The starting design was a 90-residue minibinder set against a segment of SecA, the ATPase that drives bacterial protein export. All structures and outcomes here were computed, so they are predictions of binding and not measurements.

Target sequence: MIGTVLKKVIGSKNERDLKKLQPLVACINDLEAEVNKLKDHQLQAKTPEFKERIERGEPLDEILPEAFAVVRETSRRVLGERHFDAQLIGGIVLHKGKIAEMKTGEGKTLASTLPAYINALK

Starting design: DLSKFKKQLKKQMLKIISFFDGDVYEYFKIIMELIEEIADKDSSDFEETKKDLYDLFDFLKNSDNENYRDLYKIMVIVYFLVTGYYYRDR

Here is the predicted structure of the unmutated complex.
Amino acid sequence: MIGTVLKKVIGSKNERDLKKLQPLVACINDLEAEVNKLKDHQLQAKTPEFKERIERGEPLDEILPEAFAVVRETSRRVLGERHFDAQLIGGIVLHKGKIAEMKTGEGKTLASTLPAYINALK
Amino acid sequence: DLSKFKKQLKKQMLKIISFFDGDVYEYFKIIMELIEEIADKDSSDFEETKKDLYDLFDFLKNSDNENYRDLYKIMVIVYFLVTGYYYRDR
Repeated sequence: MIGTVLKKVIGSKNERDLKKLQPLVACINDLEAEVNKLKDHQLQAKTPEFKERIERGEPLDEILPEAFAVVRETSRRVLGERHFDAQLIGGIVLHKGKIAEMKTGEGKTLASTLPAYINALK
Repeated sequence: DLSKFKKQLKKQMLKIISFFDGDVYEYFKIIMELIEEIADKDSSDFEETKKDLYDLFDFLKNSDNENYRDLYKIMVIVYFLVTGYYYRDR
């Protein structure tokens, strides 16, 4: 039972769900300046810091914006490739276990490093 | 201790490349071994291991194969996350 009305409702819900992610994207972007200032060893040291916070019981969702900001800054330093907002959204969607619709050549591989990193912290 | 993180990171990155064709898996395996050797502070072959790793990075980066270039991107990120070093400065 897939029809024109069902497709419209699914599309509208997907659009609303993506809009709900914008505050999280903004949070990740708000962290950029402070993460950009870290020296290489300080940036690398964020990984053991995150591990300790998780072990103390900090929810992964509270660490997620900072973890994504760290991976983005790592990618910017080592590749010269900064994750743009659509890639951050793609990373969040993949982390939630959903299908991220990204076109070939739009950095799907790079976006996938975001959930890979945060899942490795668990 | 970071040993669990390295193991889990390897596992998670392997998922990304699971759909790549060609010899990507073989390159992933050897590059992970070289990165882990560099991360091991007791390695006596550090400079030789770095040279081998950077030769592989150079090959992947400049390949005509899109999957090899994508593997390069993944692996230089892994290299920094695990060791704090990066290839870009060479």

The binder rested on two of its helices. On helix 1, F5 lay among the target's T47, K51, Y117, A120 and L121, while Q8, L9, Q12, M13 and I16 followed the target helix running from S112 to A120. On helix 4, D70 hydrogen-bonded to the target's T109, K73 formed a salt bridge with its E81, and Y72, V76 and I77 gathered around its L79. Farther along, the binder's F80 and L81 met the target's T74, and the closing loop reached its D40 and R77. Every edit below was made in the binder.

## Mutant 1

Q12E and M13Q changed helix 1 residues that shared the target's A116, and I74T changed a helix 4 contact with its T109. The mutant came out far behind the starting design in the prediction. The binder shifted: T74 hydrogen-bonded to the target's T113, E12 moved to its I99, and F5 lost its T47 and Y117. Making two nonpolar contacts polar may have unseated the helices.

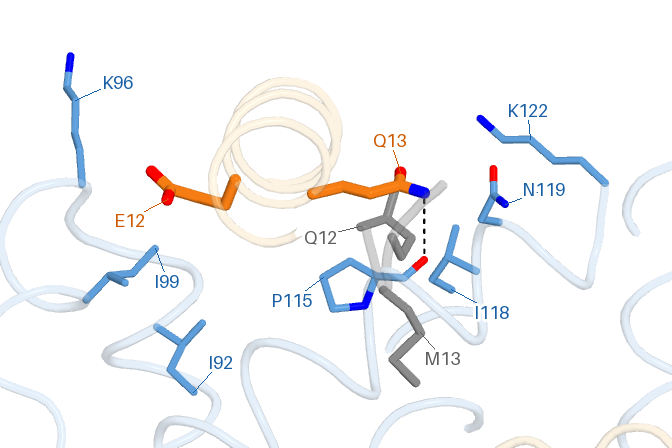
Q12E and M13Q near the target's I99 and N119, with the old binder laid onto the new pose (old side chains gray, new ones orange, target residues blue). Dashes in these pictures mark polar contacts in a single prediction; the text follows the consensus of the predictions, so the two can differ.

## Mutant 2

F5M replaced the ring lying against the target's Y117 and L121. With it came Q12E, beside the target's A116, and Y72V, at its L79. The prediction put this mutant far behind, and no reliable pose emerged. Losing two aromatic rings could have removed too much packing surface, though there were no contacts to confirm it.

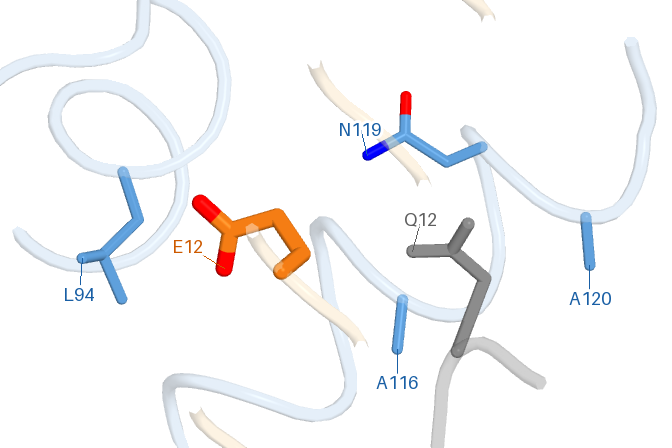
Q12E laid onto the earlier pose, near the target's A116, N119 and A120.

## Mutant 3

F5Q put an amide in the same ring's place. On helix 4, I77V shortened a contact with the target's S75 and L79, and F80W enlarged the ring against its D40, L43, Q44, T74 and V78. This mutant fell far behind in the prediction. The model could not place it with confidence, perhaps because both phenylalanine sites were disturbed at once.

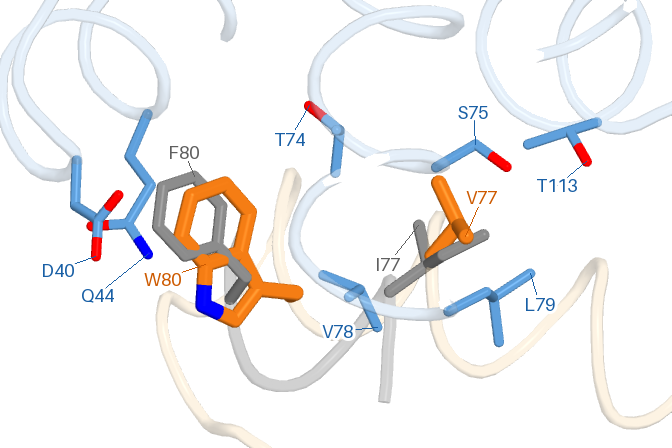
F80W and I77V with the target's D40, Q44, T74, S75, V78 and L79.

## Mutant 4

K4R altered a helix 1 residue that grazed the target's K122, K73R the partner of its E81, and R88H a loop residue hydrogen-bonded to its R77 backbone. The predicted result was about level with the start. R73 kept the salt bridge, and H88 let go. R4 bonded to the target's K122 backbone but approached its like-charged K51, so small gains and losses may have cancelled.

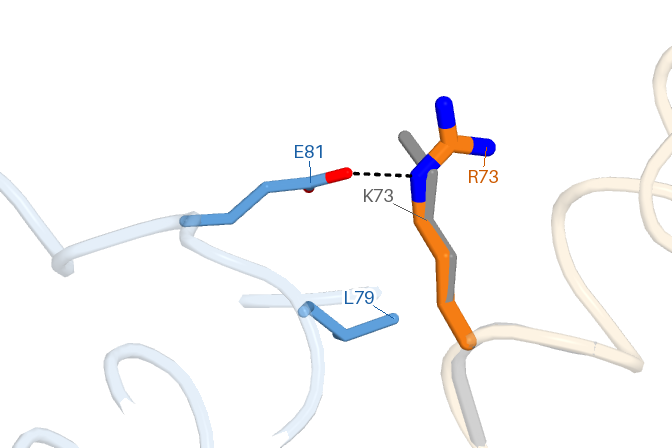
K73R beside the target's L79 and E81.

## Mutant 5

K73R returned at the target's E81, now with R88Q at its R77 backbone and V76I, a helix 4 contact with its V78 and L79. The mutant came out behind in the prediction. R73 added a salt bridge to the target's E106, Q88 detached, and I76 kept the same partners. Since mutant 4 had tolerated R73 and a detached residue 88, the bulkier I76 was the likeliest cost.

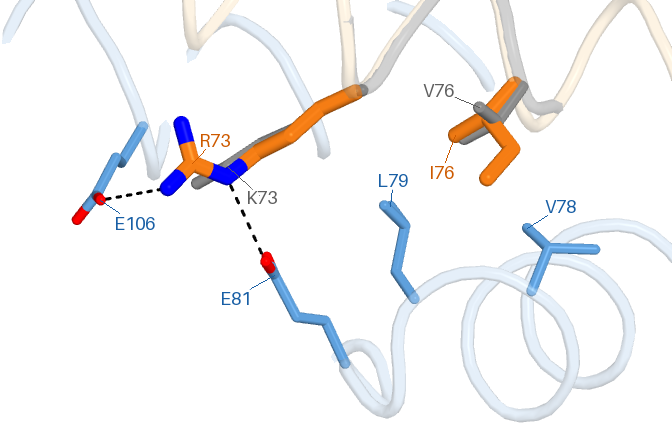
K73R and V76I with the target's V78, L79, E81 and E106.

## Mutant 6

M13S and I16S shrank two helix 1 side chains that shared the target's T113, while D70N neutralized the hydrogen-bond partner of its T109. In the prediction, the mutant landed far behind. It took a different pose, with S13 free, S16 at the target's L94 and N70 still bonded to T109. Serines probably offered too little nonpolar surface to hold helix 1 in place.

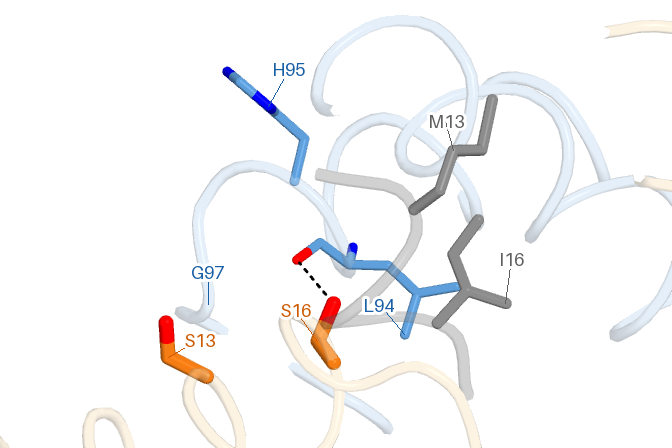
I16S and M13S near the target's L94, H95 and G97, with the old binder laid onto the new pose.

## Mutant 7

Q12E charged the residue against the target's A116, N119 and A120, and Y72F removed a hydroxyl near its L79. In the loop, Y86R replaced a tyrosine hydrogen-bonded to the target's D40. This mutant came out ahead in the prediction and became the current lead, carrying all three edits forward.

R86 formed a salt bridge with the target's D40, despite lying near its positive R77. F72 stayed on the target's L79, E12 kept its A116 and N119, and the binder's L81 gained a backbone hydrogen bond to the target's Q44. The charge pair and the more hydrophobic ring were both plausible contributors, but neither was tested alone.

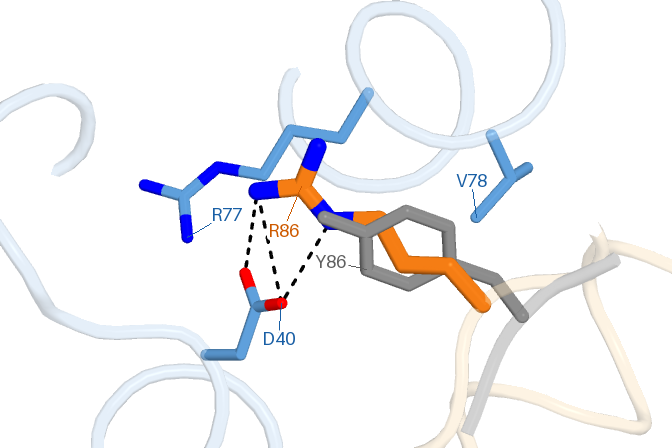
Y86R among the target's D40, R77 and V78.

## Mutant 8

F5L removed the ring from the target's Y117 and L121, E12S shortened the contact with its A116 and N119, and I77V trimmed the one with its S75 and L79. The prediction left this mutant far behind the current lead. The pose shifted, L5 held no lasting contact, and S12 moved to the target's H95, although V77 gained neighbors. Hydrophobicity alone seemed insufficient at position 5, where the ring's size and shape may have mattered.

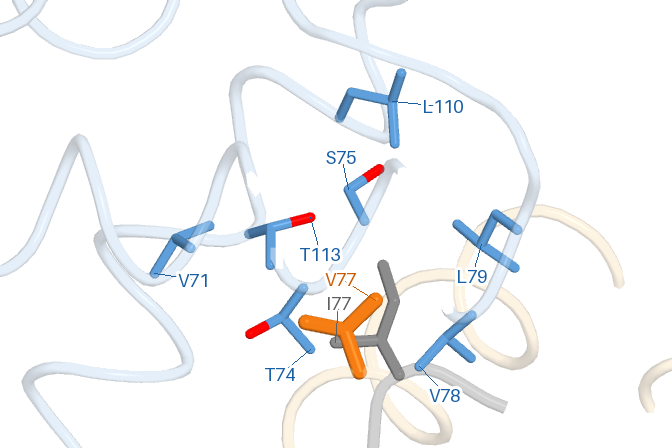
I77V with the target's T74, S75, L79 and T113.

## Mutant 9

I16R placed a charge against the target's S112 and T113, D70P replaced the hydrogen-bond partner of its T109, and F72Y restored the tyrosine at its L79. The mutant finished far behind in the prediction. R16 left T113 for the target's P115 and A116, Y72 held on, and P70 touched T109 without bonding. Proline's side chain cannot hydrogen-bond, and the long arginine probably fitted less closely than isoleucine.

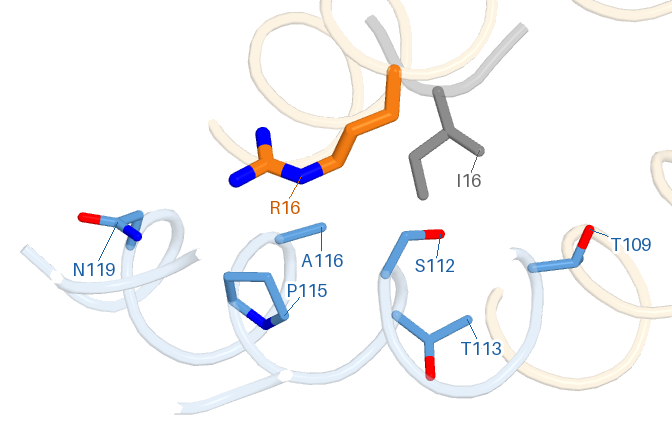
I16R near the target's S112, T113, P115 and A116.

## Mutant 10

All three edits lay on helix 4: D70G at the target's T109, V76I at its V78 and L79, and F80Y in the pocket by its L43 and T74. Together they came out far behind in the prediction. Y80 gained a hydrogen bond to the target's D40 and I76 kept its partners, but G70 only skimmed T109. The binder's L81 and V82 lost their backbone bonds to the target's Q44, though G84 gained one. Added bulk and a helix-weakening glycine may have spoiled the fit.

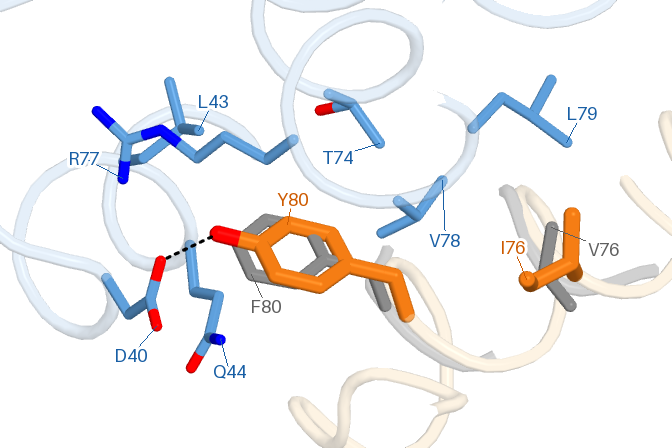
F80Y and V76I with the target's D40, L43, Q44, T74, V78 and L79.

## Mutant 11

Q8E changed a helix 1 contact with the target's A120. In the loop, R86Y replaced the salt-bridge partner of its D40, and Y87R a residue brushing its V78. The prediction showed little change from the current lead. E8 and Y86 kept packing, R87 made no stable contact, and the binder's R88 took over the bridge to D40, which may have compensated.

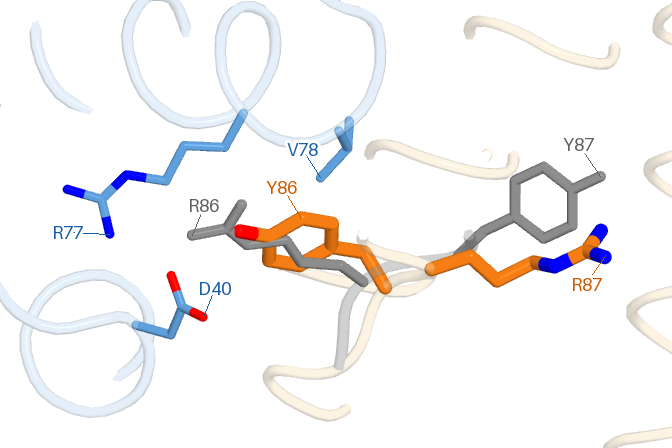
R86Y and Y87R near the target's D40, R77 and V78.

## Mutant 12

I30K on helix 2, D52K on helix 3 and V78A on the binder's helix 4 changed residues with no persistent target contact. The mutant came out ahead in the prediction, and all three edits passed into the current lead. None of the new side chains engaged the target, and the binder's M13 lost the target's T113 and A116. The contacts did not explain the gain; a change in the binder's own packing or charge was one possibility.

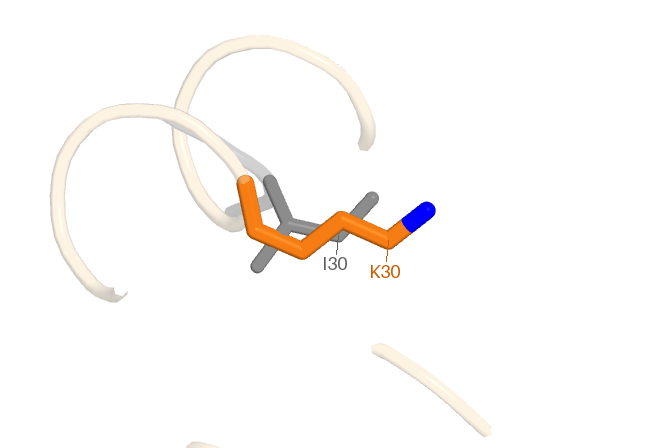
I30K, with no target residue close enough to be drawn.

## Mutant 13

D1N altered the binder's first residue, which grazed the target's K51. F5Q replaced the ring at its Y117 and L121, and D70E lengthened the acid at its T109. This combination fell behind the current lead in the prediction. E70 kept the hydrogen bond, but N1 came away and Q5 merely brushed K51. The vacated phenylalanine site was the most likely cause.

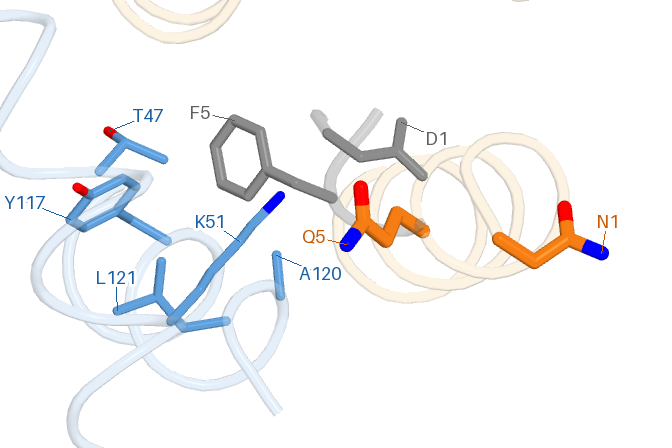
F5Q and D1N with the target's T47, K51, Y117, A120 and L121.

## Mutant 14

L9I reshaped a helix 1 contact with the target's A120, I74M changed one with its T109, and F80Q made the residue against its L43 and T74 polar. The prediction placed the mutant behind. I9 stayed put, while M74 made only glancing contact. Q80 hydrogen-bonded to the target's T74 and D40 backbone but lost its L43 and Q44. The new bonds apparently did not repay the lost nonpolar packing.

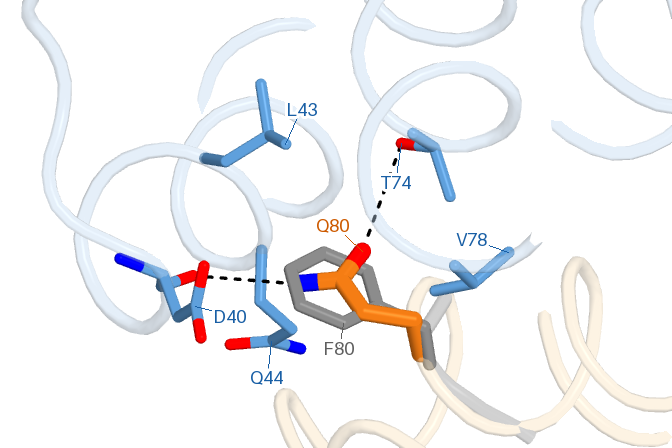
F80Q among the target's D40, L43, Q44, T74 and V78.

## Mutant 15

L2M and K4E changed residues near the binder's N-terminus that lightly touched the target's P48 and K51, respectively, and E12D shortened the acid against its A116 and N119. Mutant and current lead were about even in the prediction. M2 settled on the target's T47, E4 lost contact, and D12 added a hydrogen bond to N119. These positions seemed to leave room for variation.

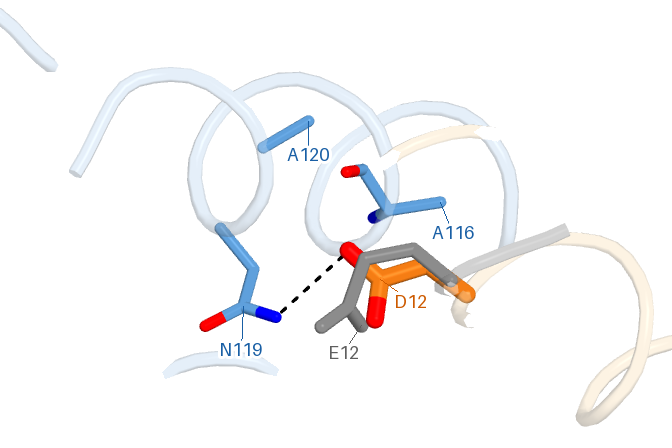
E12D beside the target's A116, N119 and A120.

## Mutant 16

L9M altered the contact with the target's A120, I16L the one with its S112 and T113, and K73Y the salt bridge with its E81. The mutant came out behind in the prediction. M9 kept its partner, L16 traded T113 for the target's A116, and Y73 retained only its L79. The missing charge pair, the changed branching at position 16, or both could have been responsible.

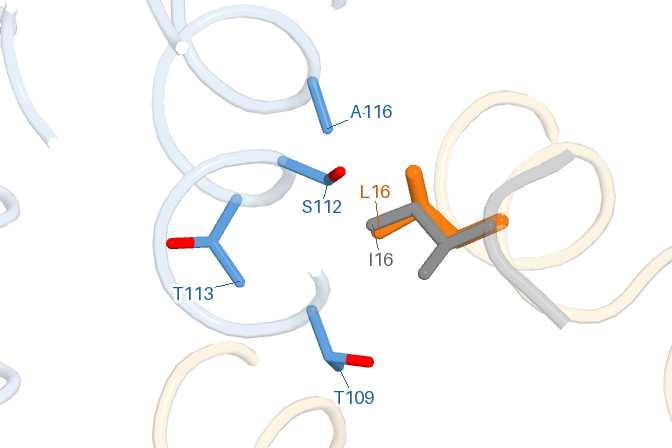
I16L with the target's T109, S112, T113 and A116.

## Mutant 17

F5E put an acid against the target's Y117 and L121, D70E extended the partner of its T109, and F80I replaced the ring at its L43 and T74. The predicted outcome was far behind the current lead, with no dependable pose. Burying a carboxylate is costly, so E5 was a strong suspect, though the other edits could have contributed.

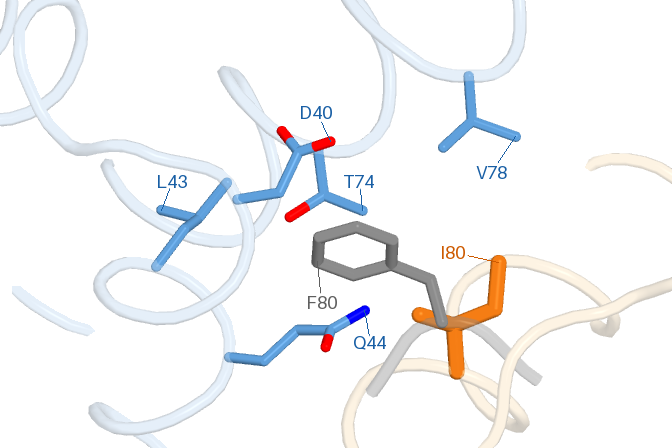
F80I with the target's D40, L43, Q44, T74 and V78.

## Mutant 18

E12S shrank the residue at the target's A116 and N119, F80L removed the ring from the pocket by its L43 and T74, and R86N replaced the partner of its D40. The mutant roughly matched the current lead in the prediction. S12 still touched A116, N86 largely withdrew, and L80 kept all the ring's partners except the target's Q44. Leucine apparently filled enough of the pocket, and the loop's salt bridge looked dispensable.

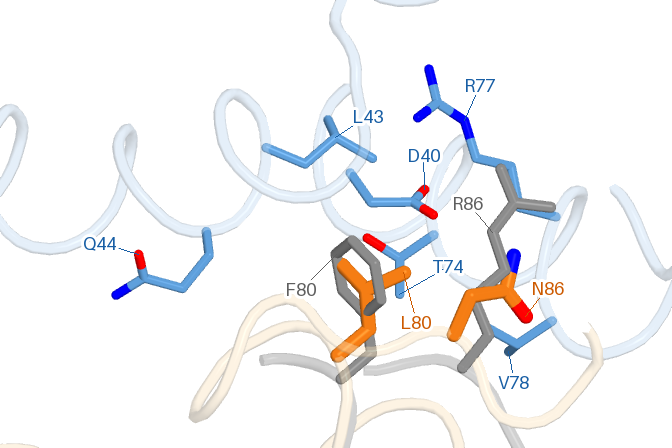
F80L and R86N with the target's D40, L43, T74, R77 and V78.

## Mutant 19

Three edits fell on helix 1: F5H at the target's Y117 and L121, E12D at its A116 and N119, and I16L at its S112 and T113. The mutant came out far behind in the prediction. H5 only grazed the target's K122, D12 detached, and L16 kept just S112. Mutant 15 had tolerated D12, which pointed to the smaller, polar ring at position 5, possibly compounded by L16.

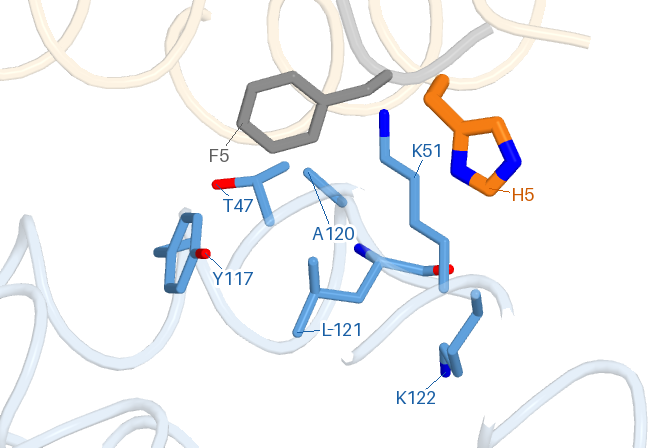
F5H with the target's T47, K51, Y117, A120, L121 and K122.

## What the target favored

The best design overall was mutant 12, which carried Q12E, I30K, D52K, Y72F, V78A and Y86R. It came out far ahead of the start in the prediction, with a confidently modelled interface.

Final design: DLSKFKKQLKKEMLKIISFFDGDVYEYFKKIMELIEEIADKDSSDFEETKKKLYDLFDFLKNSDNENYRDLFKIMVIAYFLVTGYRYRDR

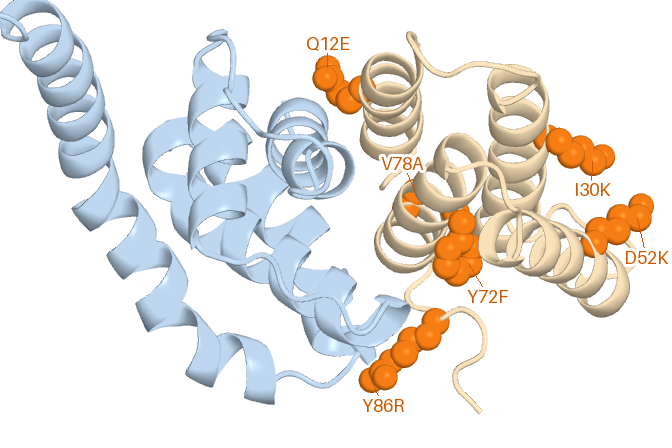
The final complex, with the target pale blue, the binder pale orange and side chains that differ from the start as orange spheres.

Because edits always came in groups, the lessons rested on recurring patterns. The predictions most clearly favored phenylalanine at binder position 5, against the target's T47, Y117, A120 and L121; every mutant that replaced it fell behind. Position 80 favored phenylalanine or leucine against the target's L43 and T74, whereas mutants with tryptophan, tyrosine, glutamine or isoleucine there all trailed.

Between those sites, the predictions favored keeping the binder's I16 against the target's S112 and T113, its D70 and I74 at the target's T109, and its F72, V76 and I77 around the target's L79. Position 73 appeared to need lysine or arginine to pair with the target's E81. Position 12 accepted glutamate, aspartate or serine, and the N-terminus and closing loop were similarly forgiving.

Above all, the predictions argued against giving up close nonpolar packing for polar side chains, even ones that made new hydrogen bonds, and against adding bulk to the contact face of helix 4.